# Shaping a minibinder for an ArsR family regulator

The target is an ArsR family transcriptional regulator from Granulibacter bethesdensis: MDRFTLTPEQATRAAGQMRLYAQPQRLLILSILLQGEHNVGDIEAATTIVQPGLSQQLSALRQAGIVSTRREARQVFYRLTDEICAARVRAALTLFGEATLPDSVTSAPASPRTAYAPSSGGAIFARIV

The starting minibinder has 63 residues: MATRAERRLFERLYRDAKRELKRRGLGPEYLKDIMVALKRPYNDRNLYALLYEFIDEVEEEEQ

Structure prediction before any mutation:
């Protein structure tokens, strides 16, 4: 049962959240981070976004709470903050059919896992299939 | 002792750090400490990531 009653204030907040994802370079970065934690060099190689633009985008995603960092010596590693963020990223990437899921990925696997996000979350994103 | 390529990289980092601090409304007093923290013999792939990490930390402290 779907009830979609929104106040104008809720609609404004939702639109603001959607704008966080509505940039091509951010979608590219987030698609890489769905696969797991990456250092900045790996993200640069995979997305071909050059510096300083790559770090500007990653900083904006961090300040928005979508991405979290850790440092190991002088390397900075990036990950999606939690499973809620990963679910939102998957939804954003598949919303208009641009990203594809392999058919076997959307099948219900037999084993639920506590690990969030990376490949086959136990719950499917019903919207994207 | 910095090489010529390293000096040019650090000049770019300095300029971009100054610009970014100003863009965020942060004072220039943080620039020296950020640039000192960035100093290492060499690893230019991580230097911009470290720059933004340090600026993010400064911004969080100001709030």
């Amino acid at each position: 049962m779907d009830r979609f009653t929104l106040t104008p204030e809720q609609a404004t907040r939702a639109a603001g959240q959607m704008r966080l994802y509505a940039q091509p370079q951010r979608l590219l970065i987030l698609s890489i981070l769905l696969q797991g934690e990456h250092n900045v060099g790996d993200i640069e190689a995979a997305t071909t976004i050059v510096q300083p633009g790559l770090s500007q985008q990653l900083s904006a995603l961090r300040q928005a709470g979508i991405v979290s960092t850790r440092r190991e010596a002088r390397q900075v590693f990036y990950r999606l903050t939690d499973e809620i963020c990963a679910a939102r990223v998957r939804a954003a990437l598949t919303l208009f059919g641009e990203a594809t899921l392999p058919d076997s990925v959307t099948s219900a696997p037999a084993s639920p896992r506590t690990a969030y996000a990376p490949s086959s979350g136990g719950a499917i994103f019903a919207r994207i299939v | 002792m910095a090489t010529r390529a390293e000096r040019r990289l650090f000049e770019r980092l300095y300029r971009d750090a100054k610009r970014e601090l100003k863009r965020r409304g942060l004072g220039p007093e943080y620039l020296k400490d950020i640039m000192v923290a960035l100093k290492r013999p060499y690893n230019d792939r991580n230097l911009y990531a470290l720059l933004y990490e340090f600026i993010d930390e400064v911004e969080e402290e100001e709030q």

The binder's third helix lies across the target's helical residues Val40, Pro52, Ser55, Gln56, Ser59, Arg62 and Gln63 and reaches its strand residues Thr69, Arg71 and Val76. The second helix meets a target loop at Arg74.

All structures and effects on binding here are computed, not measured. Each step modifies the baseline, the best design so far. Replaced residues always belong to the binder, and their contact partners to the target.

## Glycine 27 to proline, glutamate 53 to phenylalanine

Gly27, in a loop, has no lasting contact, while Glu53 forms salt bridges with Arg62 and Arg71 and hydrogen-bonds to Thr69. Do these replacements help or hurt?

They are predicted to hurt, and no reliable binding mode emerges. Lost charge pairing or a stiffened loop could be responsible.

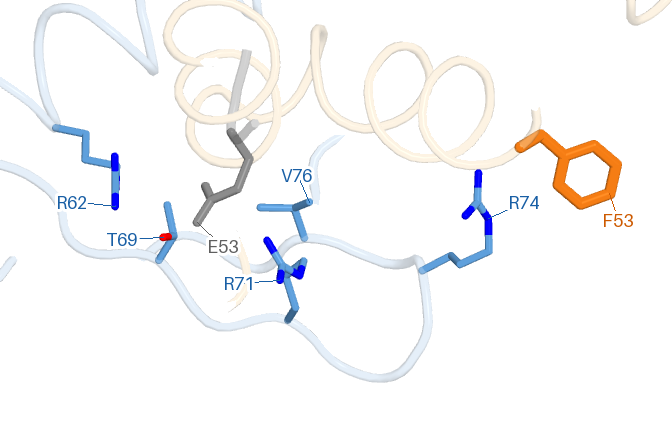
Glutamate 53 to phenylalanine, superposed, with the old side chain gray, the new one orange, and target residues including Arg62, Thr69 and Arg71 blue. Dashes in these pictures mark polar contacts in a single prediction; some don't hold up in repeat predictions, and the text doesn't count them.

## Arginine 40 to tyrosine, tyrosine 52 to serine, aspartate 56 to lysine

Arg40 grazes Arg74, Tyr52 lies against Ser55, Gln56 and Ser59, and Asp56 engages Ser59, Arg62 and Gln63. Is there a binding penalty?

Yes, a predicted penalty, with the binder's placement uncertain. Serine probably gives up packing, and lysine may repel Arg62.

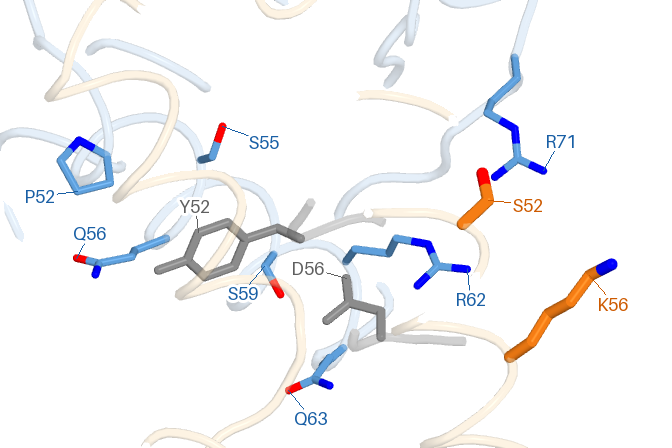
Tyrosine 52 to serine and aspartate 56 to lysine, superposed near target Gln56, Ser59 and Arg62.

## Proline 41 to asparagine, aspartate 44 to serine, valine 58 to alanine

Neither the loop residues Pro41 and Asp44 nor the helical Val58 holds the target steadily. Should we expect a boost?

Yes, a boost is predicted, and this becomes the baseline. Asn41 and Ser44 meet Arg74, with Ser44 hydrogen-bonding to its backbone, while Ala58 stays clear. The loop seems to take over from binder Ala37 and Leu38, which lose their hydrogen bonds to Arg74.

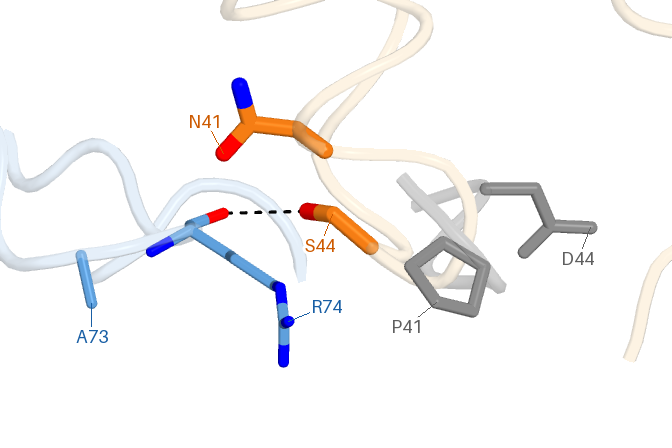
Proline 41 to asparagine and aspartate 44 to serine, superposed near target Ala73 and Arg74.

## Asparagine 41 to tryptophan, glutamate 53 to valine, aspartate 56 to glutamate

Asn41 touches Arg74, Glu53 now meets Arg62, Thr69 and Val76, and Asp56 engages Ser59 and Arg62. What is the expected affinity change?

None to speak of, so the baseline stays. Trp41 covers Ala73 and Arg74, Val53 touches Arg71, and Glu56 keeps aspartate's partners. New packing may offset the polar contacts lost at 53.

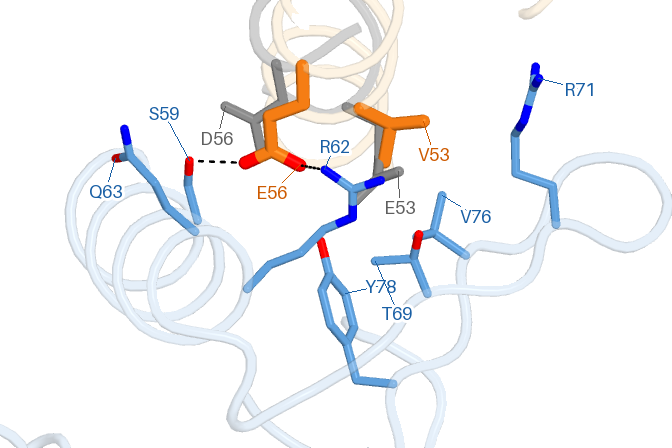
Glutamate 53 to valine and aspartate 56 to glutamate, with target Ser59, Arg62 and Arg71.

## Asparagine 41 to arginine, serine 44 to glutamate, tyrosine 48 to leucine

Asn41 and Ser44 contact Arg74, and Tyr48 rests on Gln51 and Pro52. Does changing them help or hurt?

It hurts predicted binding badly, leaving no dependable arrangement. Arg41 may repel Arg74, and leucine may be a poor substitute for the ring.

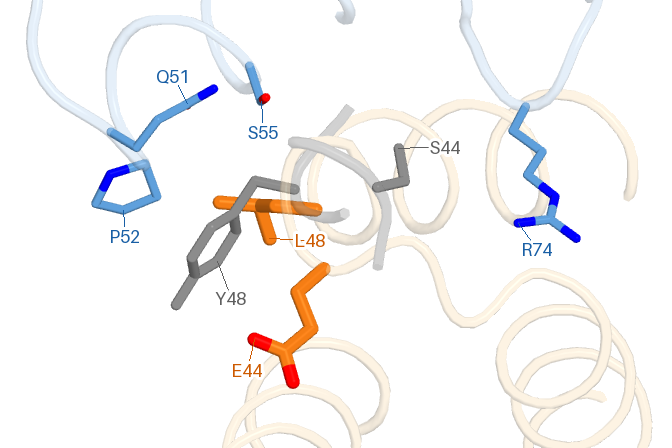
Tyrosine 48 to leucine and serine 44 to glutamate, with target Gln51, Pro52 and Arg74.

## Asparagine 46 to histidine, glutamate 53 to phenylalanine

Asn46, in the loop, touches Val40, while Glu53 pairs with Arg62 and hydrogen-bonds to Thr69. Is there a penalty here?

None: the prediction is a large bonus, and both replacements carry forward. His46 keeps the Val40 contact, and Phe53 settles against Thr69, Arg71 and Val76, whose nonpolar portions plausibly suit a ring. Phe53 also appeared in the first step, so its companions seem to matter.

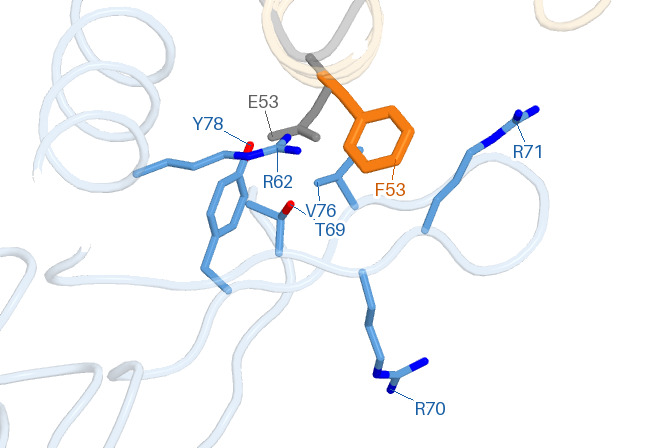
Glutamate 53 to phenylalanine, with target Thr69, Arg71 and Val76.

## Leucine 47 to proline, glutamate 59 to tyrosine

Leu47 begins the third helix without a steady contact, and Glu59 hydrogen-bonds to Gln63. Is a boost likely?

Yes, predicted binding improves, giving a new baseline. Tyr59 lies against Gln63, to which binder Asp56 and Glu60 now hydrogen-bond, although Asp56 loses its salt bridge. Pro47 stays off the target, and is probably tolerated because proline fits a helix's first turn.

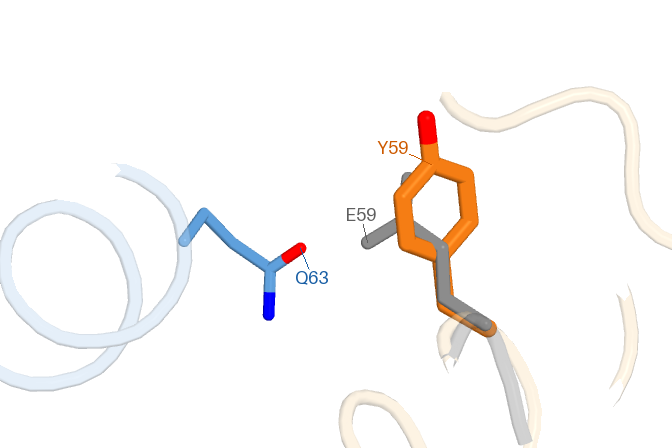
Glutamate 59 to tyrosine, superposed near target Gln63.

## Alanine 37 to valine, aspartate 56 to serine

Ala37 has no regular partner, while Asp56 hydrogen-bonds to Ser59 and Gln63 beside Arg62. How should affinity change?

A large decrease is expected, and the binder finds no convincing position. Serine may lack the reach and charge this polar patch prefers, though Val37 could contribute.

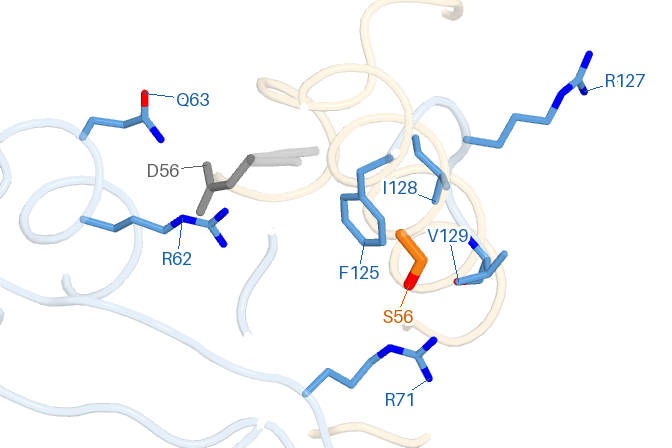
Aspartate 56 to serine, superposed near target Arg62 and Gln63.

## Phenylalanine 54 to tyrosine, aspartate 56 to leucine

Phe54 leans on Arg71, and Asp56 sits among Ser59, Arg62 and Gln63. Does this pair help or hurt?

It is predicted to hurt greatly, with no trustworthy complex. Leucine's side chain cannot hydrogen-bond, a plausible cause, but the added hydroxyl at 54 is not tested alone.

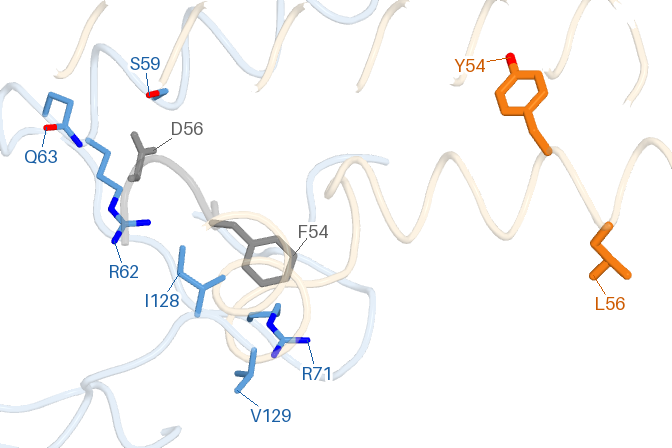
Aspartate 56 to leucine and phenylalanine 54 to tyrosine, superposed near target Ser59, Arg62, Gln63 and Arg71.

## Asparagine 41 to lysine, histidine 46 to asparagine, glutamate 61 to alanine

Asn41 meets Arg74, His46 covers Val40 and Gly41, and Glu61 brushes Phe125 and Arg127. Is there a cost to binding?

Yes, a heavy predicted cost, and the docking becomes uncertain. A positive charge at binder position 41 may again repel Arg74, and losing histidine may weaken packing.

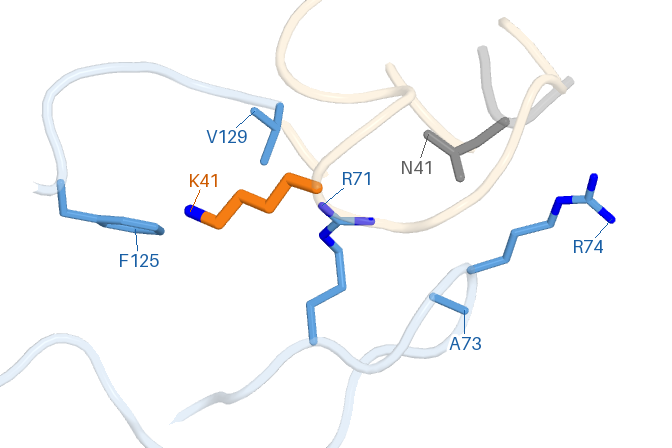
Asparagine 41 to lysine, superposed near target Ala73 and Arg74.

## Glutamate 11 to arginine, asparagine 43 to arginine

Glu11, on the first helix, makes no steady contact, and Asn43 skims Arg74. Should we expect stronger binding?

No, expect about the same, and the baseline stands. Arg11 stays clear and Arg43 only skims Arg74, so both are probably too peripheral to matter.

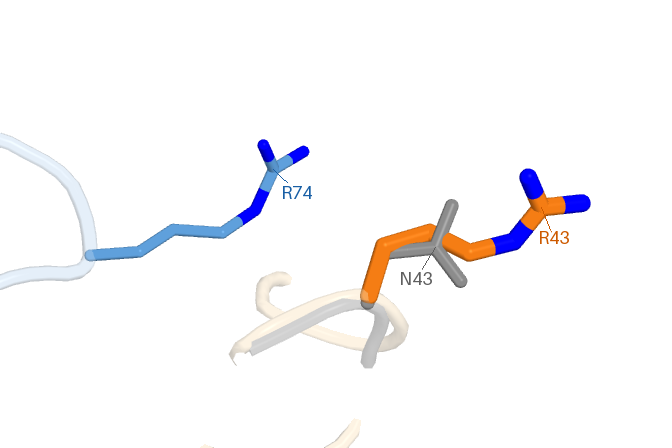
Asparagine 43 to arginine, with target Arg74.

## Arginine 24 to lysine, leucine 50 to alanine, phenylalanine 53 to aspartate

Arg24 hydrogen-bonds to Ser59, Leu50 contacts Arg71 and Arg74, and Phe53 spans Thr69, Arg70, Arg71 and Val76. What happens to expected affinity?

It falls steeply. Lys24 keeps the hydrogen bond and Asp53 pairs with Arg62 and Arg71, but Ala50 scarcely reaches Val76 and the binder's loop loses its packing against Arg74. Salt bridges apparently cannot repay the lost packing.

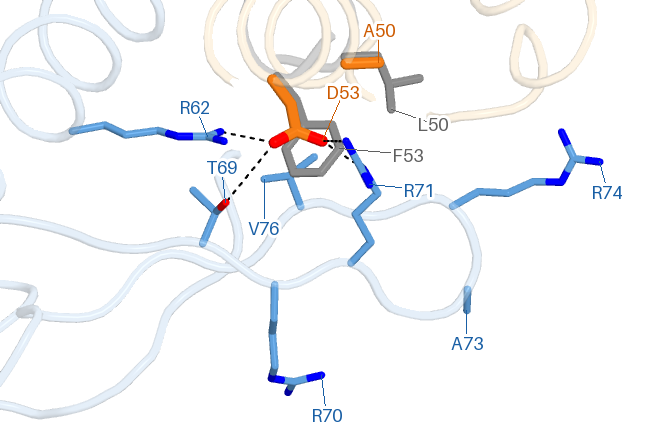
Phenylalanine 53 to aspartate and leucine 50 to alanine, with target Arg62, Arg71, Arg74 and Val76.

## Alanine 37 to valine, alanine 49 to isoleucine

Ala37 lacks a steady partner, while Ala49 touches Val40 and Val76 and makes a backbone hydrogen bond with Ser55. Do larger side chains help or hurt?

They hurt sharply in the prediction, leaving placement unresolved. Isoleucine may crowd a tight spot, although Val37 has now appeared in two large declines.

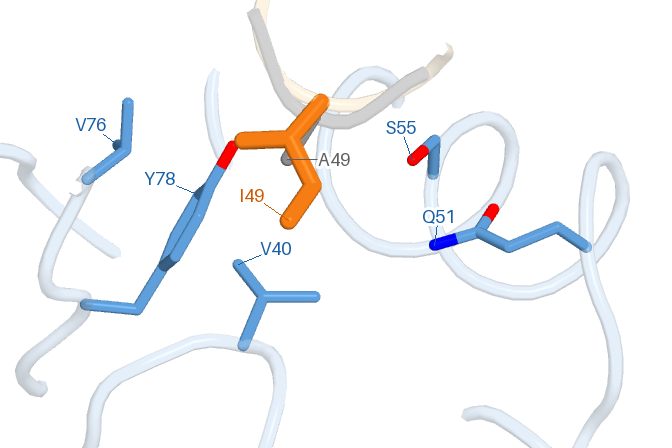
Alanine 49 to isoleucine, superposed near target Val40, Ser55 and Val76.

## Tyrosine 48 to valine, leucine 50 to tyrosine

Tyr48 rests on Gln51 and Pro52, and Leu50 on Arg71 and Arg74. Does moving the ring carry a penalty?

Yes, a large computed one. Val48 keeps the same partners, and Tyr50 adds hydrogen bonds to the backbone of Ala73 and Gln75. However, binder Asn41, Ser44 and His46 all lose packing, suggesting that the ring displaces the loop.

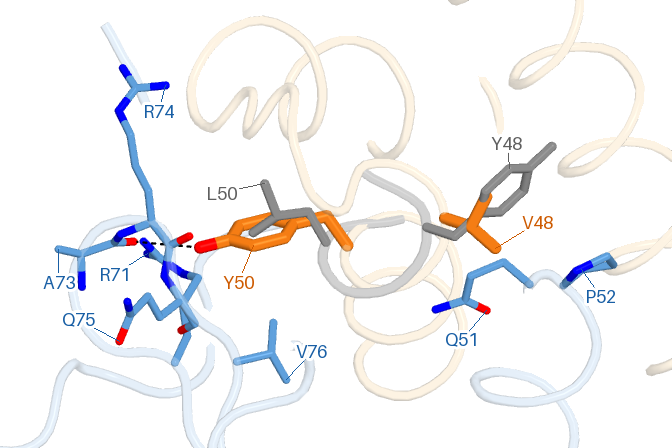
Leucine 50 to tyrosine and tyrosine 48 to valine, with target Gln51, Pro52, Ala73, Arg74 and Gln75.

## Phenylalanine 53 to aspartate, tyrosine 59 to glutamate

Phe53 covers the target's strands around Arg71, and Tyr59 touches Gln63. Should acids boost binding to this arginine-rich surface?

No, expect a steep decline. Asp53 forms salt bridges with Arg62 and Arg71, while Glu59 hardly reaches Gln63. Aromatic packing again seems worth more than added charge pairs.

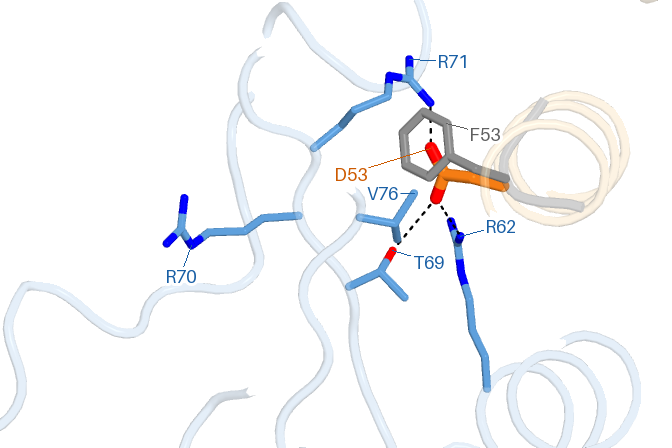
Phenylalanine 53 to aspartate, with target Arg62, Thr69 and Arg71.

## Phenylalanine 53 to tyrosine, glutamate 57 to proline

Phe53 lies over Thr69, Arg70, Arg71 and Val76, and Glu57 pairs with Arg62. What affinity change do we expect?

A large predicted decrease, without a credible bound structure. Proline in mid-helix is the likelier cause, so tyrosine's own effect remains open.

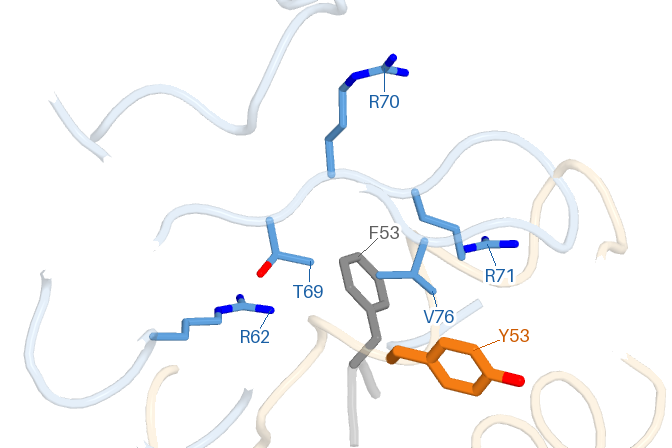
Phenylalanine 53 to tyrosine, superposed near target Thr69, Arg71 and Val76.

## What this target wants

The best design comes from the seventh step and is predicted to bind far better than the start. It carries Asn41, Ser44, His46, Pro47, Phe53, Ala58 and Tyr59: MATRAERRLFERLYRDAKRELKRRGLGPEYLKDIMVALKRNYNSRHPYALLYFFIDEAYEEEQ

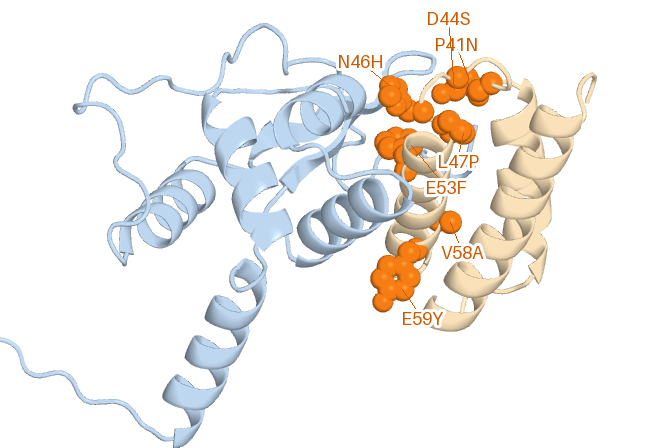
The final complex, with the target pale blue, the binder pale orange and the changed side chains as orange spheres.

Because replacements come in groups, individual preferences are inferences. The predictions favor a third helix that packs broadly, with tyrosines at 48, 52 and 59 against the target's helices, a small alanine at 49, leucine at 50, and phenylalanines at 53 and 54 on the target's strands. They also favor acids at binder positions 56, 57 and 60, facing the target's patch of Ser59, Arg62 and Gln63. In the binder's loop, they favor neutral residues at 41 and 44 beside target Arg74, and histidine at 46 against target Val40.

They disfavor designs with a positive charge at 41, extra bulk at 49 or 50, smaller side chains at 48, 50 or 52, aspartate at 53, no acid at 56, or proline midway along the binding helix.